# Side-chain replacements in a minibinder against 3-hexulose-6-phosphate synthase

The target is 3-hexulose-6-phosphate synthase from Bacillales.

Target sequence: MILQLALDRLERDQCFDLLEQTNRQIDWIEVGTGVIKEYGMAIVREIRQKYPHHRIVADMKTCDAGEHEAKQAFEAGADVVTVMAFAADATITAMLDVAKQYEKEVMVDLLQVTDHRRVSELKQLGVTLVSLHIGKDMQQEAGLTVSAFDLVKNAGLTVSVAGGINASTLPAVVTQAPDIVIVGSAITGADSPVEESRKLKGMLT

Starting binder sequence: GLSLEERKKEIFREIYERSSPRARKIMAPVYEKYLRGGIDAEELGEEFRYAAARQPTKEQVELMRLLSEFLRLVRELEKQ

Folding the sequences together gives this model.
């Protein structure tokens, strides 16, 4: 399984300090929406330059102007850009077309999606990569964690999963065999981010 | 019997031979170094992760699953 570190609601120097501690343990670097709002594409370019071998996710959460937002993220060096599943089909399709041109990828954020029909529509548009959100309350019970995966089960998509995942909730998530596990504050707020990232990565192998 | 290191190489060979043609092509340089004794199992893991990180998502997902399987089988072997 791929470990994606989400850097969000952090100052610039904190992002680089955390990456220095964790880069050997993590596979994907996510530049979170709040960090992008604060520092723009400049921080994406800096991370790309310093970490040329990691895949970079720009968590744009695009709702509109998809062609423009996808181009600016990819030109800054992101490998993956996020778009909200509730965005217009034309916005998502435009971003998929840009991604094809740049040989990059779009991740569709399934936040607030509860209907399998939307997932089917996204597949028909050509979406291959999605992020599933599981709330912290749902993660307290393994059965609720398992049922949250029903939205994407057997859909033939590459699935990333997020939602305040930590060492105590991760075992139930792993049983559902997601492709990418997204971890934010459990690593970024840990007493030792290096040790926590090593622990979580070990649980994924 | 085979030494521990020789058994680890057999595990990696079996994984390599079962993998897709695309995965085998990506792994081939790392595989040759490992089987010839130019790198140890720890160095293999690092070079493998490096090769996988350069690939698009679909290939990276496959390659990281293969590495995880290798590491798990090696850990099981070492418990014997």
């Amino acid at each position: 399984m791929i470990l994606q570190l989400a850097l969000d609601r952090l100052e610039r120097d904190q992002c680089f300090d955390l990456l220095e501690q964790t880069n050997r343990q993590i596979d994907w670097i996510e530049v979170g929406t709040g960090v992008i709002k604060e520092y723009g594409m400049a921080i994406v370019r800096e991370i790309r330059q310093k970490y040329p071998h990691h895949r970079i996710v720009a968590d744009m959460k695009t709702c509109d102007a998809g062609e423009h937002e996808a181009k600016q993220a990819f030109e800054a060096g992101a490998d993956v850009v996020t778009v909200m599943a509730f965005a217009a089909d034309a916005t998502i399709t435009a971003m998929l077309d840009v991604a094809k041109q740049y040989e990059k990828e779009v991740m569709v954020d399934l936040l607030q999606v509860t209907d399998h029909r939307r997932v089917s529509e996204l597949k028909q548009l050509g979406v291959t990569l999605v992020s599933l959100h599981i709330g912290k309350d749902m993660q307290q019970e393994a059965g609720l964690t398992v049922s949250a995966f029903d939205l994407v089960k057997n859909a033939g998509l590459t699935v990333s999963v997020a939602g305040g995942i930590n060492a105590s909730t991760l075992p139930a998530v792993v049983t559902q065999a997601p492709d990418i596990v997204i971890v934010g504050s459990a690593i970024t707020g840990a007493d030792s981010p290096v040790e926590e990232s090593r622990k979580l990565k070990g649980m994924l192998t | 019997g085979l030494s521990l290191e020789e058994r680890k190489k057999e595990i990696f060979r079996e994984i390599y031979e079962r993998s897709s043609p695309r995965a085998r092509k990506i792994m081939a340089p790392v595989y040759e170094k490992y089987l010839r004794g130019g790198i140890d199992a720890e160095e293999l893991g690092e070079e493998f992760r490096y090769a996988a990180a350069r690939q698009p998502t679909k290939e990276q997902v496959e390659l990281m699953r293969l590495l995880s399987e290798f590491l798990r089988l090696v850990r099981e072997l070492e418990k014997q």

All structures and changes in binding described here are predicted, not measured.

## Round 1: V61→I

Replacing V61 with isoleucine in binder helix 4 is expected to reduce affinity. Valine rests against target D179, whereas the variant cannot be placed reliably on the target. The site may lack room for even one more carbon. The starting design remains the template, the best design so far, on which each replacement is made.

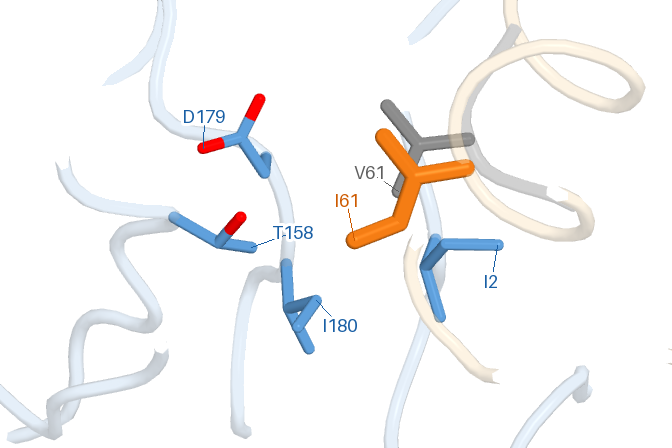
V61→I, with the old side chain in gray, the new one in orange, and target I2, T158, D179 and I180 in blue. Dashes in these pictures mark polar contacts in a single prediction; a bond that most other predictions lack is treated as absent in the text.

## Round 2: R65→L

For R65→L, also in helix 4, the predicted effect is negative. Arginine forms a salt bridge with target D179, which leucine cannot supply. No dependable binding mode emerges, possibly because the carboxylate loses a polar partner, and the template keeps R65.

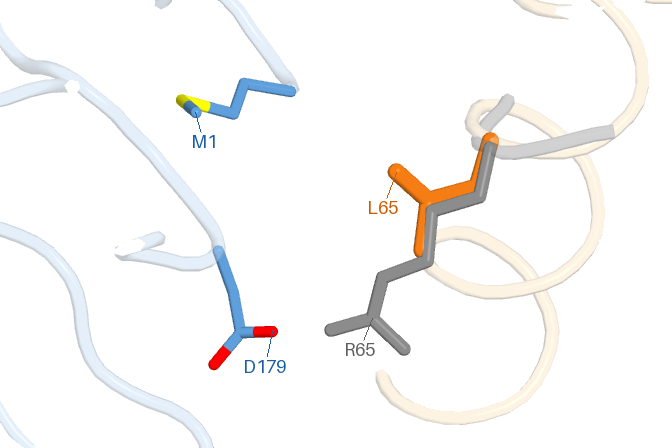
R65→L beside target M1 and D179.

## Round 3: V61→W

V61→W is predicted to be very harmful and is discarded. The compact side chain lying against target D179 becomes a bulky indole, and the binder's placement is uncertain. A larger penalty for tryptophan than for isoleucine suggests a size limit here.

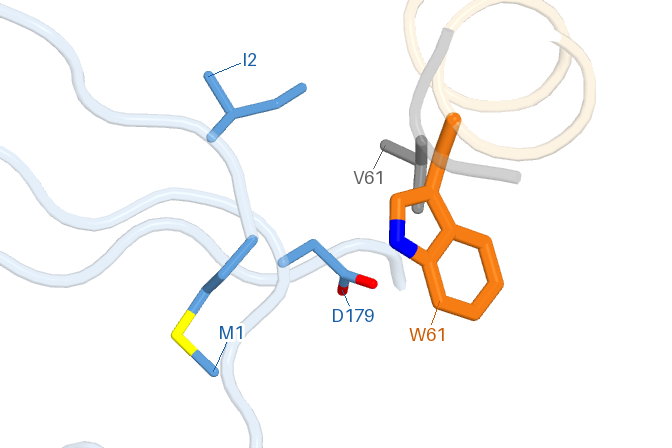
V61→W with target M1, I2 and D179.

## Round 4: R65→H

R65→H is predicted to be harmless but no improvement, so R65 stays. A hydrogen bond to target D179 replaces the salt bridge. Elsewhere, binder S68 gains a hydrogen bond to the target M1 backbone, while binder R49 approaches the like charge of target K201. Set beside leucine, histidine suggests that a polar partner for D179 suffices, even without a full charge.

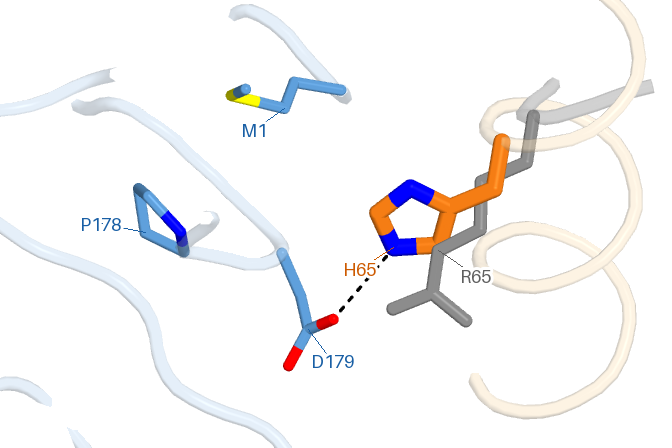
R65→H near target M1, P178 and D179.

## Round 5: P56→D

P56→D, in the binder loop before helix 4, leaves expected affinity about the same and is not adopted. Proline grazes target R55, and aspartate only brushes target R55 and E105. Binder R49 gains a salt bridge with target D27 and binder R75 a hydrogen bond to target T205, perhaps offsetting the lost hydrogen bond between binder T57 and target R55.

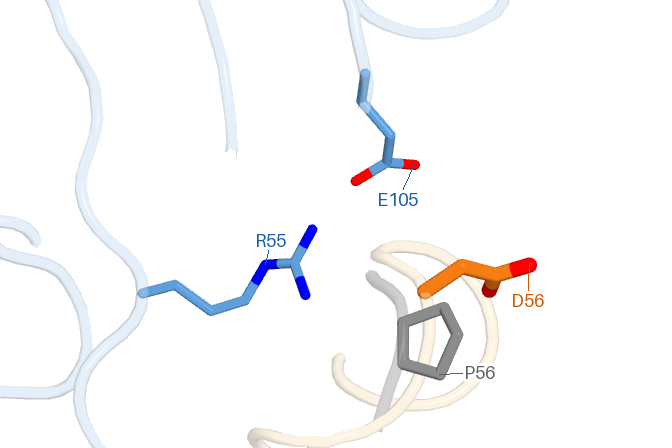
P56→D alongside target R55 and E105.

## Round 6: P56→I

P56→I is expected to reduce affinity sharply, and proline is retained. The variant has no trustworthy bound arrangement, and proline's faint contact with target R55 does not explain the loss. Since aspartate is tolerated, a hydrophobic, β-branched residue may suit this loop poorly.

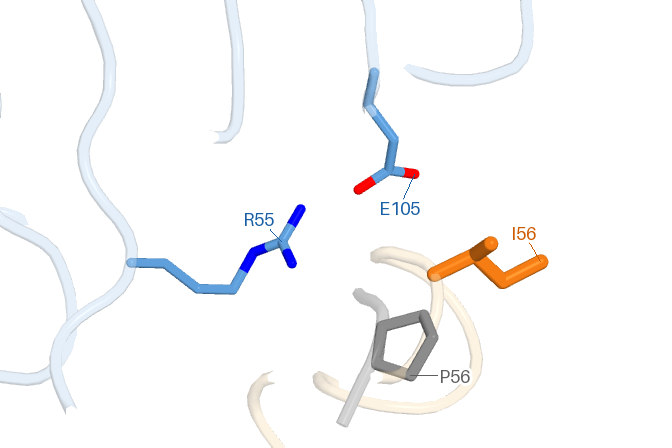
P56→I alongside target R55 and E105.

## Round 7: T57→V

The predicted effect of T57→V, early in helix 4, is positive, and the variant becomes the template. Threonine lies against target W28 and hydrogen-bonds to target R55 and E105. Valine, similar in shape but with a methyl for the hydroxyl, packs against both W28 and E105. Binder S68 also gains a hydrogen bond to the target M1 backbone, and binder R75 meets target T205. Nonpolar packing beside the tryptophan ring appears to be worth more than the hydroxyl's bonds.

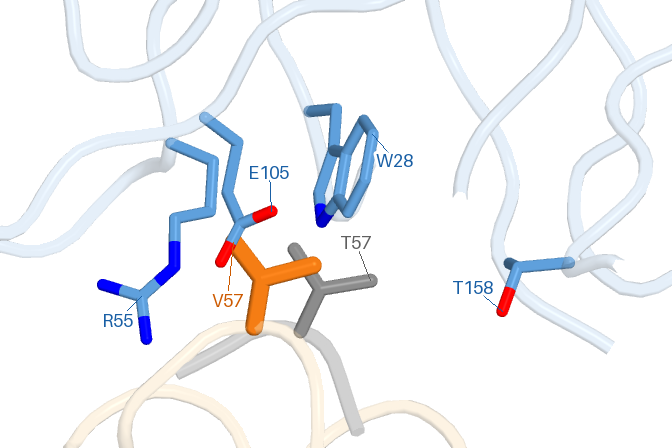
T57→V among target W28, R55, E105 and T158.

## Round 8: R49→V

In binder helix 3, R49→V is predicted to be harmful and is dropped. Arginine forms a salt bridge with target D27 and leans on target K201 despite their like charges. Valine scarcely reaches D27. The lost pairing and packing probably outweigh any relief from repulsion.

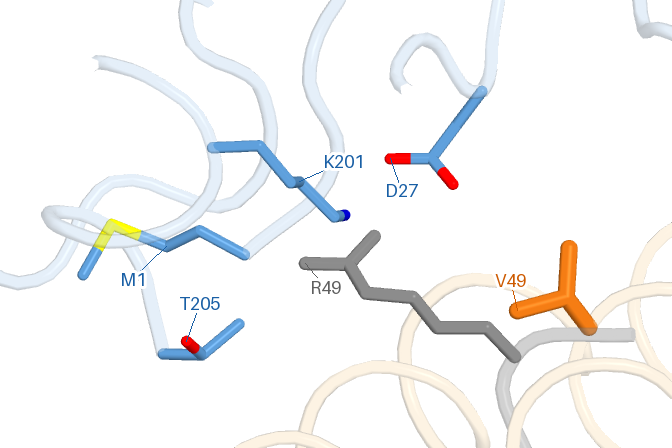
R49→V with target M1, D27, K201 and T205.

## Round 9: G45→V

G45→V, also in helix 3, is expected to reduce affinity, so glycine stays. Neither residue makes lasting contact with the target, although binder R75 loses its packing against target T205. The effect seems indirect, as no local contact accounts for it.

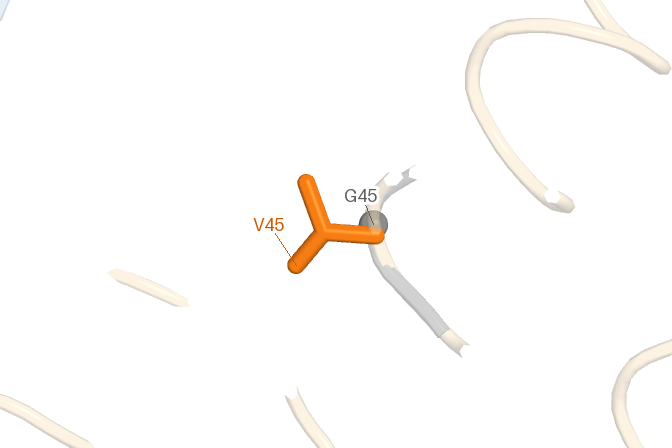
G45→V, with the old binder superimposed on the new pose and no target residue near enough to draw.

## Round 10: Q60→I

The predicted effect of Q60→I in helix 4 is roughly neutral, leaving the template unchanged. Glutamine touches target I2 and hydrogen-bonds to target W28, whereas isoleucine lies against target R55. New contacts elsewhere may compensate: binder E42 hydrogen-bonds to target Q25, and binder R49 bonds to the target I26 backbone and rests on target H54.

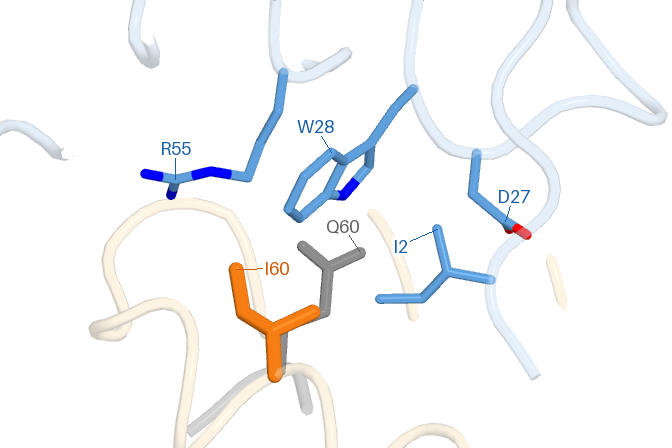
Q60→I among target I2, D27, W28 and R55.

## Round 11: K58→R

K58→R makes little difference to predicted affinity and is not carried forward. This helix 4 lysine has no persistent target partner, and arginine only skims target T128. Binder R75 loses its packing against target T205. A swap that preserves charge at the rim of the interface plausibly matters little.

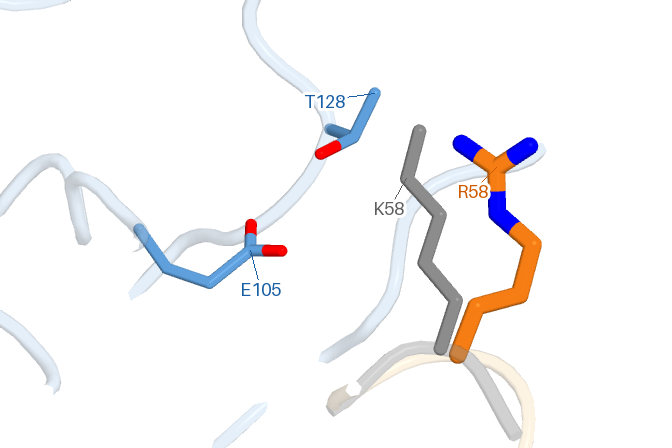
K58→R near target E105 and T128.

## Round 12: Q60→R

For Q60→R, the predicted effect is strongly negative, and the template keeps Q60. Glutamine engages target I2 and W28, but the variant finds no convincing position on the target. Because isoleucine is tolerated, losing glutamine's hydrogen bond is an unlikely explanation. Excess length, or positive charge near target R55, is more plausible.

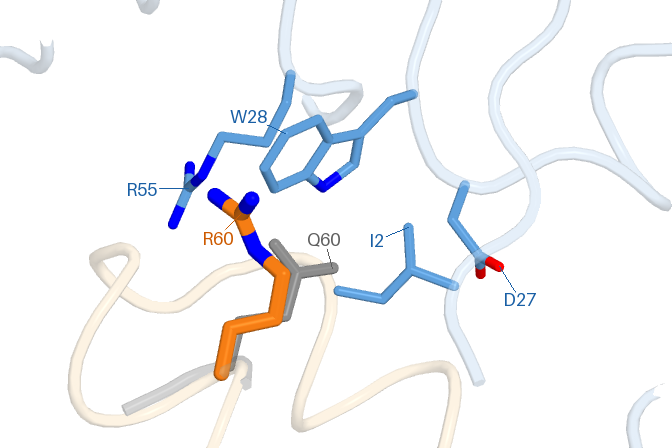
Q60→R overlaid on the earlier design's pose, with target I2, D27, W28 and R55.

## Round 13: V57→D

V57→D is expected to reduce affinity greatly and is rejected. Valine fits against target W28 and E105, while the variant yields no reliable complex. Aspartate would presumably bury a charge beside the ring and repel E105, in keeping with the predicted preference for valine over threonine.

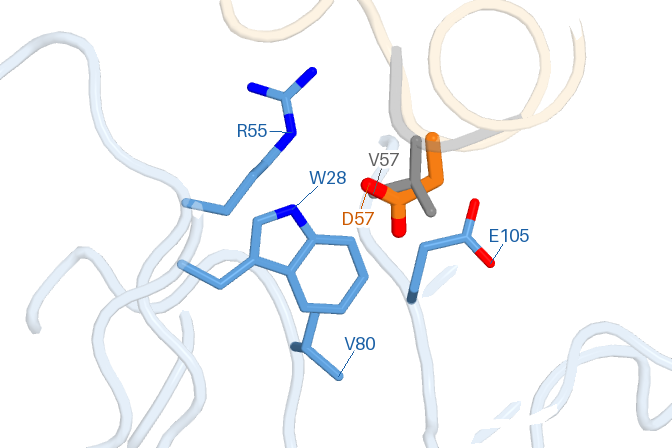
V57→D overlaid on the earlier design's pose, with target W28, R55, V80 and E105.

## Round 14: S68→D

S68→D, further along helix 4, is predicted to be helpful and enters the template. Aspartate preserves serine's hydrogen bond to the target M1 backbone and adds packing against target T205. Binder R65 also gains a hydrogen bond to the target A177 backbone. A carboxylate may be the better acceptor here, while reaching both ends of the target chain.

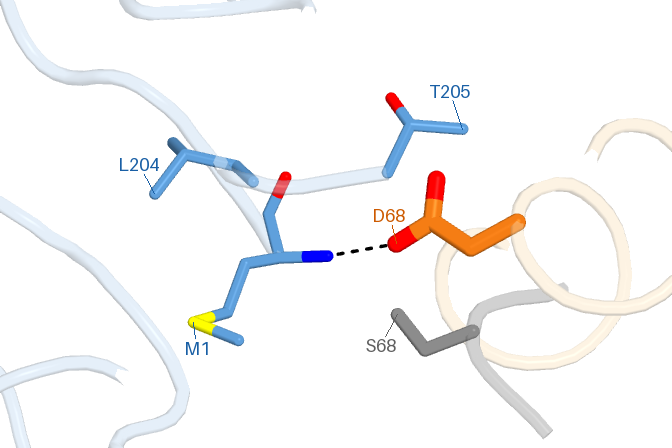
S68→D beside target M1, L204 and T205.

## Round 15: D68→M

D68→M has a large negative predicted effect, so aspartate remains. Methionine contacts target M1, L204 and T205 but gives up the backbone hydrogen bond. Binder V61 gains contact with target T158, yet binder Y50, V57 and R65 lose contacts with target H53, R55 and A177, respectively. Extra hydrophobic surface apparently cannot replace the polar anchor that serine and aspartate both offer.

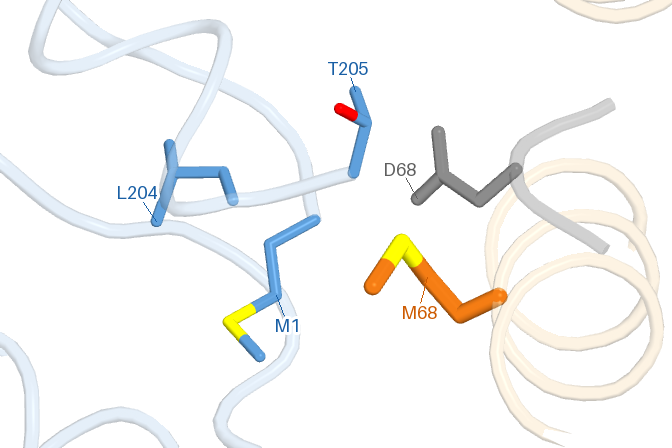
D68→M beside target M1, L204 and T205.

## Round 16: Q55→R

In the binder loop, Q55→R is expected to enhance affinity and is carried forward. Both residues make a backbone hydrogen bond to target R55, so that contact does not explain the gain.

The surroundings do shift. Binder A52 takes over from binder A53 in making another backbone bond to target R55, and binder R49 and A53 settle against target H54 and H53, respectively. Binder Q60 loses its packing against target W28, and binder R65 its bond to target A177. The benefit may come from a reseating of helix 3.

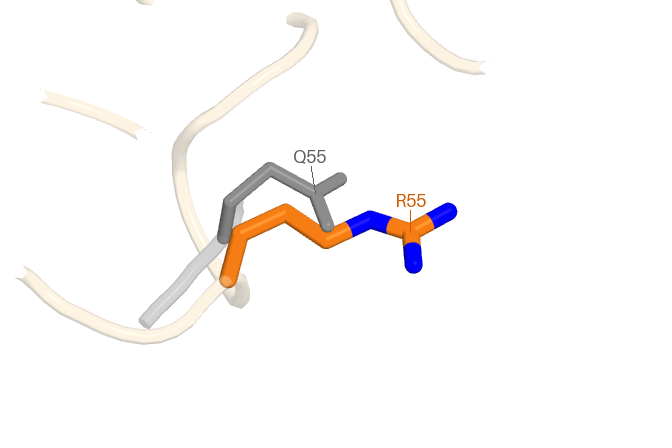
Q55→R, with no target residue close enough to draw.

## Round 17: R54→K

R54→K, in the same loop, is predicted to be neither helpful nor harmful, and the template stands. Arginine sits near the like charges of target R48 and K104, while lysine, still positive, holds no stable contact. Binder E42 gains a hydrogen bond to target Q25 and a salt bridge with target R198, without evident net benefit.

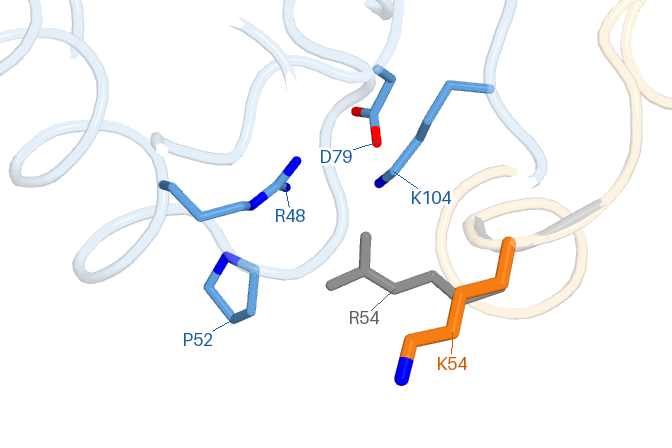
R54→K with target R48, P52, D79 and K104.

## The final design and what the predictions favor

The best design combines T57→V, S68→D and Q55→R. It has a confidently modelled interface and is predicted to bind far better than the starting design.

Final binder sequence: GLSLEERKKEIFREIYERSSPRARKIMAPVYEKYLRGGIDAEELGEEFRYAAARRPVKEQVELMRLLDEFLRLVRELEKQ

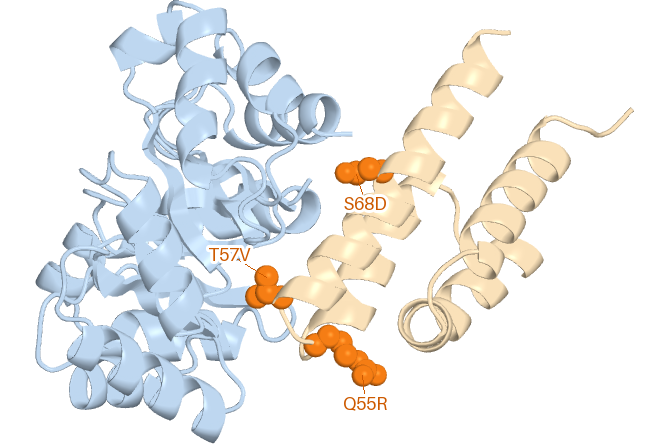
The whole final complex, with the target in pale blue, the binder in pale orange and side chains that differ from the start as orange spheres.

Helix 4 carries much of the interface. The predictions favor compact nonpolar side chains at binder position 57, against target W28, R55, E105 and L129, and at 61, against target D179. Binder M64 covers target M1 and I2. They also favor a polar partner for target D179 at 65, glutamine or isoleucine at 60, and a short hydrogen-bond acceptor, preferably aspartate, at 68 for the target M1 backbone.

In helix 3 and the loop, they favor arginine at binder position 49, against target D27 and H54, and at 55. Binder Y50 and A53 rest on target H53, and backbone hydrogen bonds hold target R55.

On the binder, the predictions argue against enlarging V61, placing aspartate at 57 or arginine at 60, exchanging the polar groups at 49, 65 or 68 for hydrophobic ones, and introducing β-branched hydrophobic residues at 45 or 56.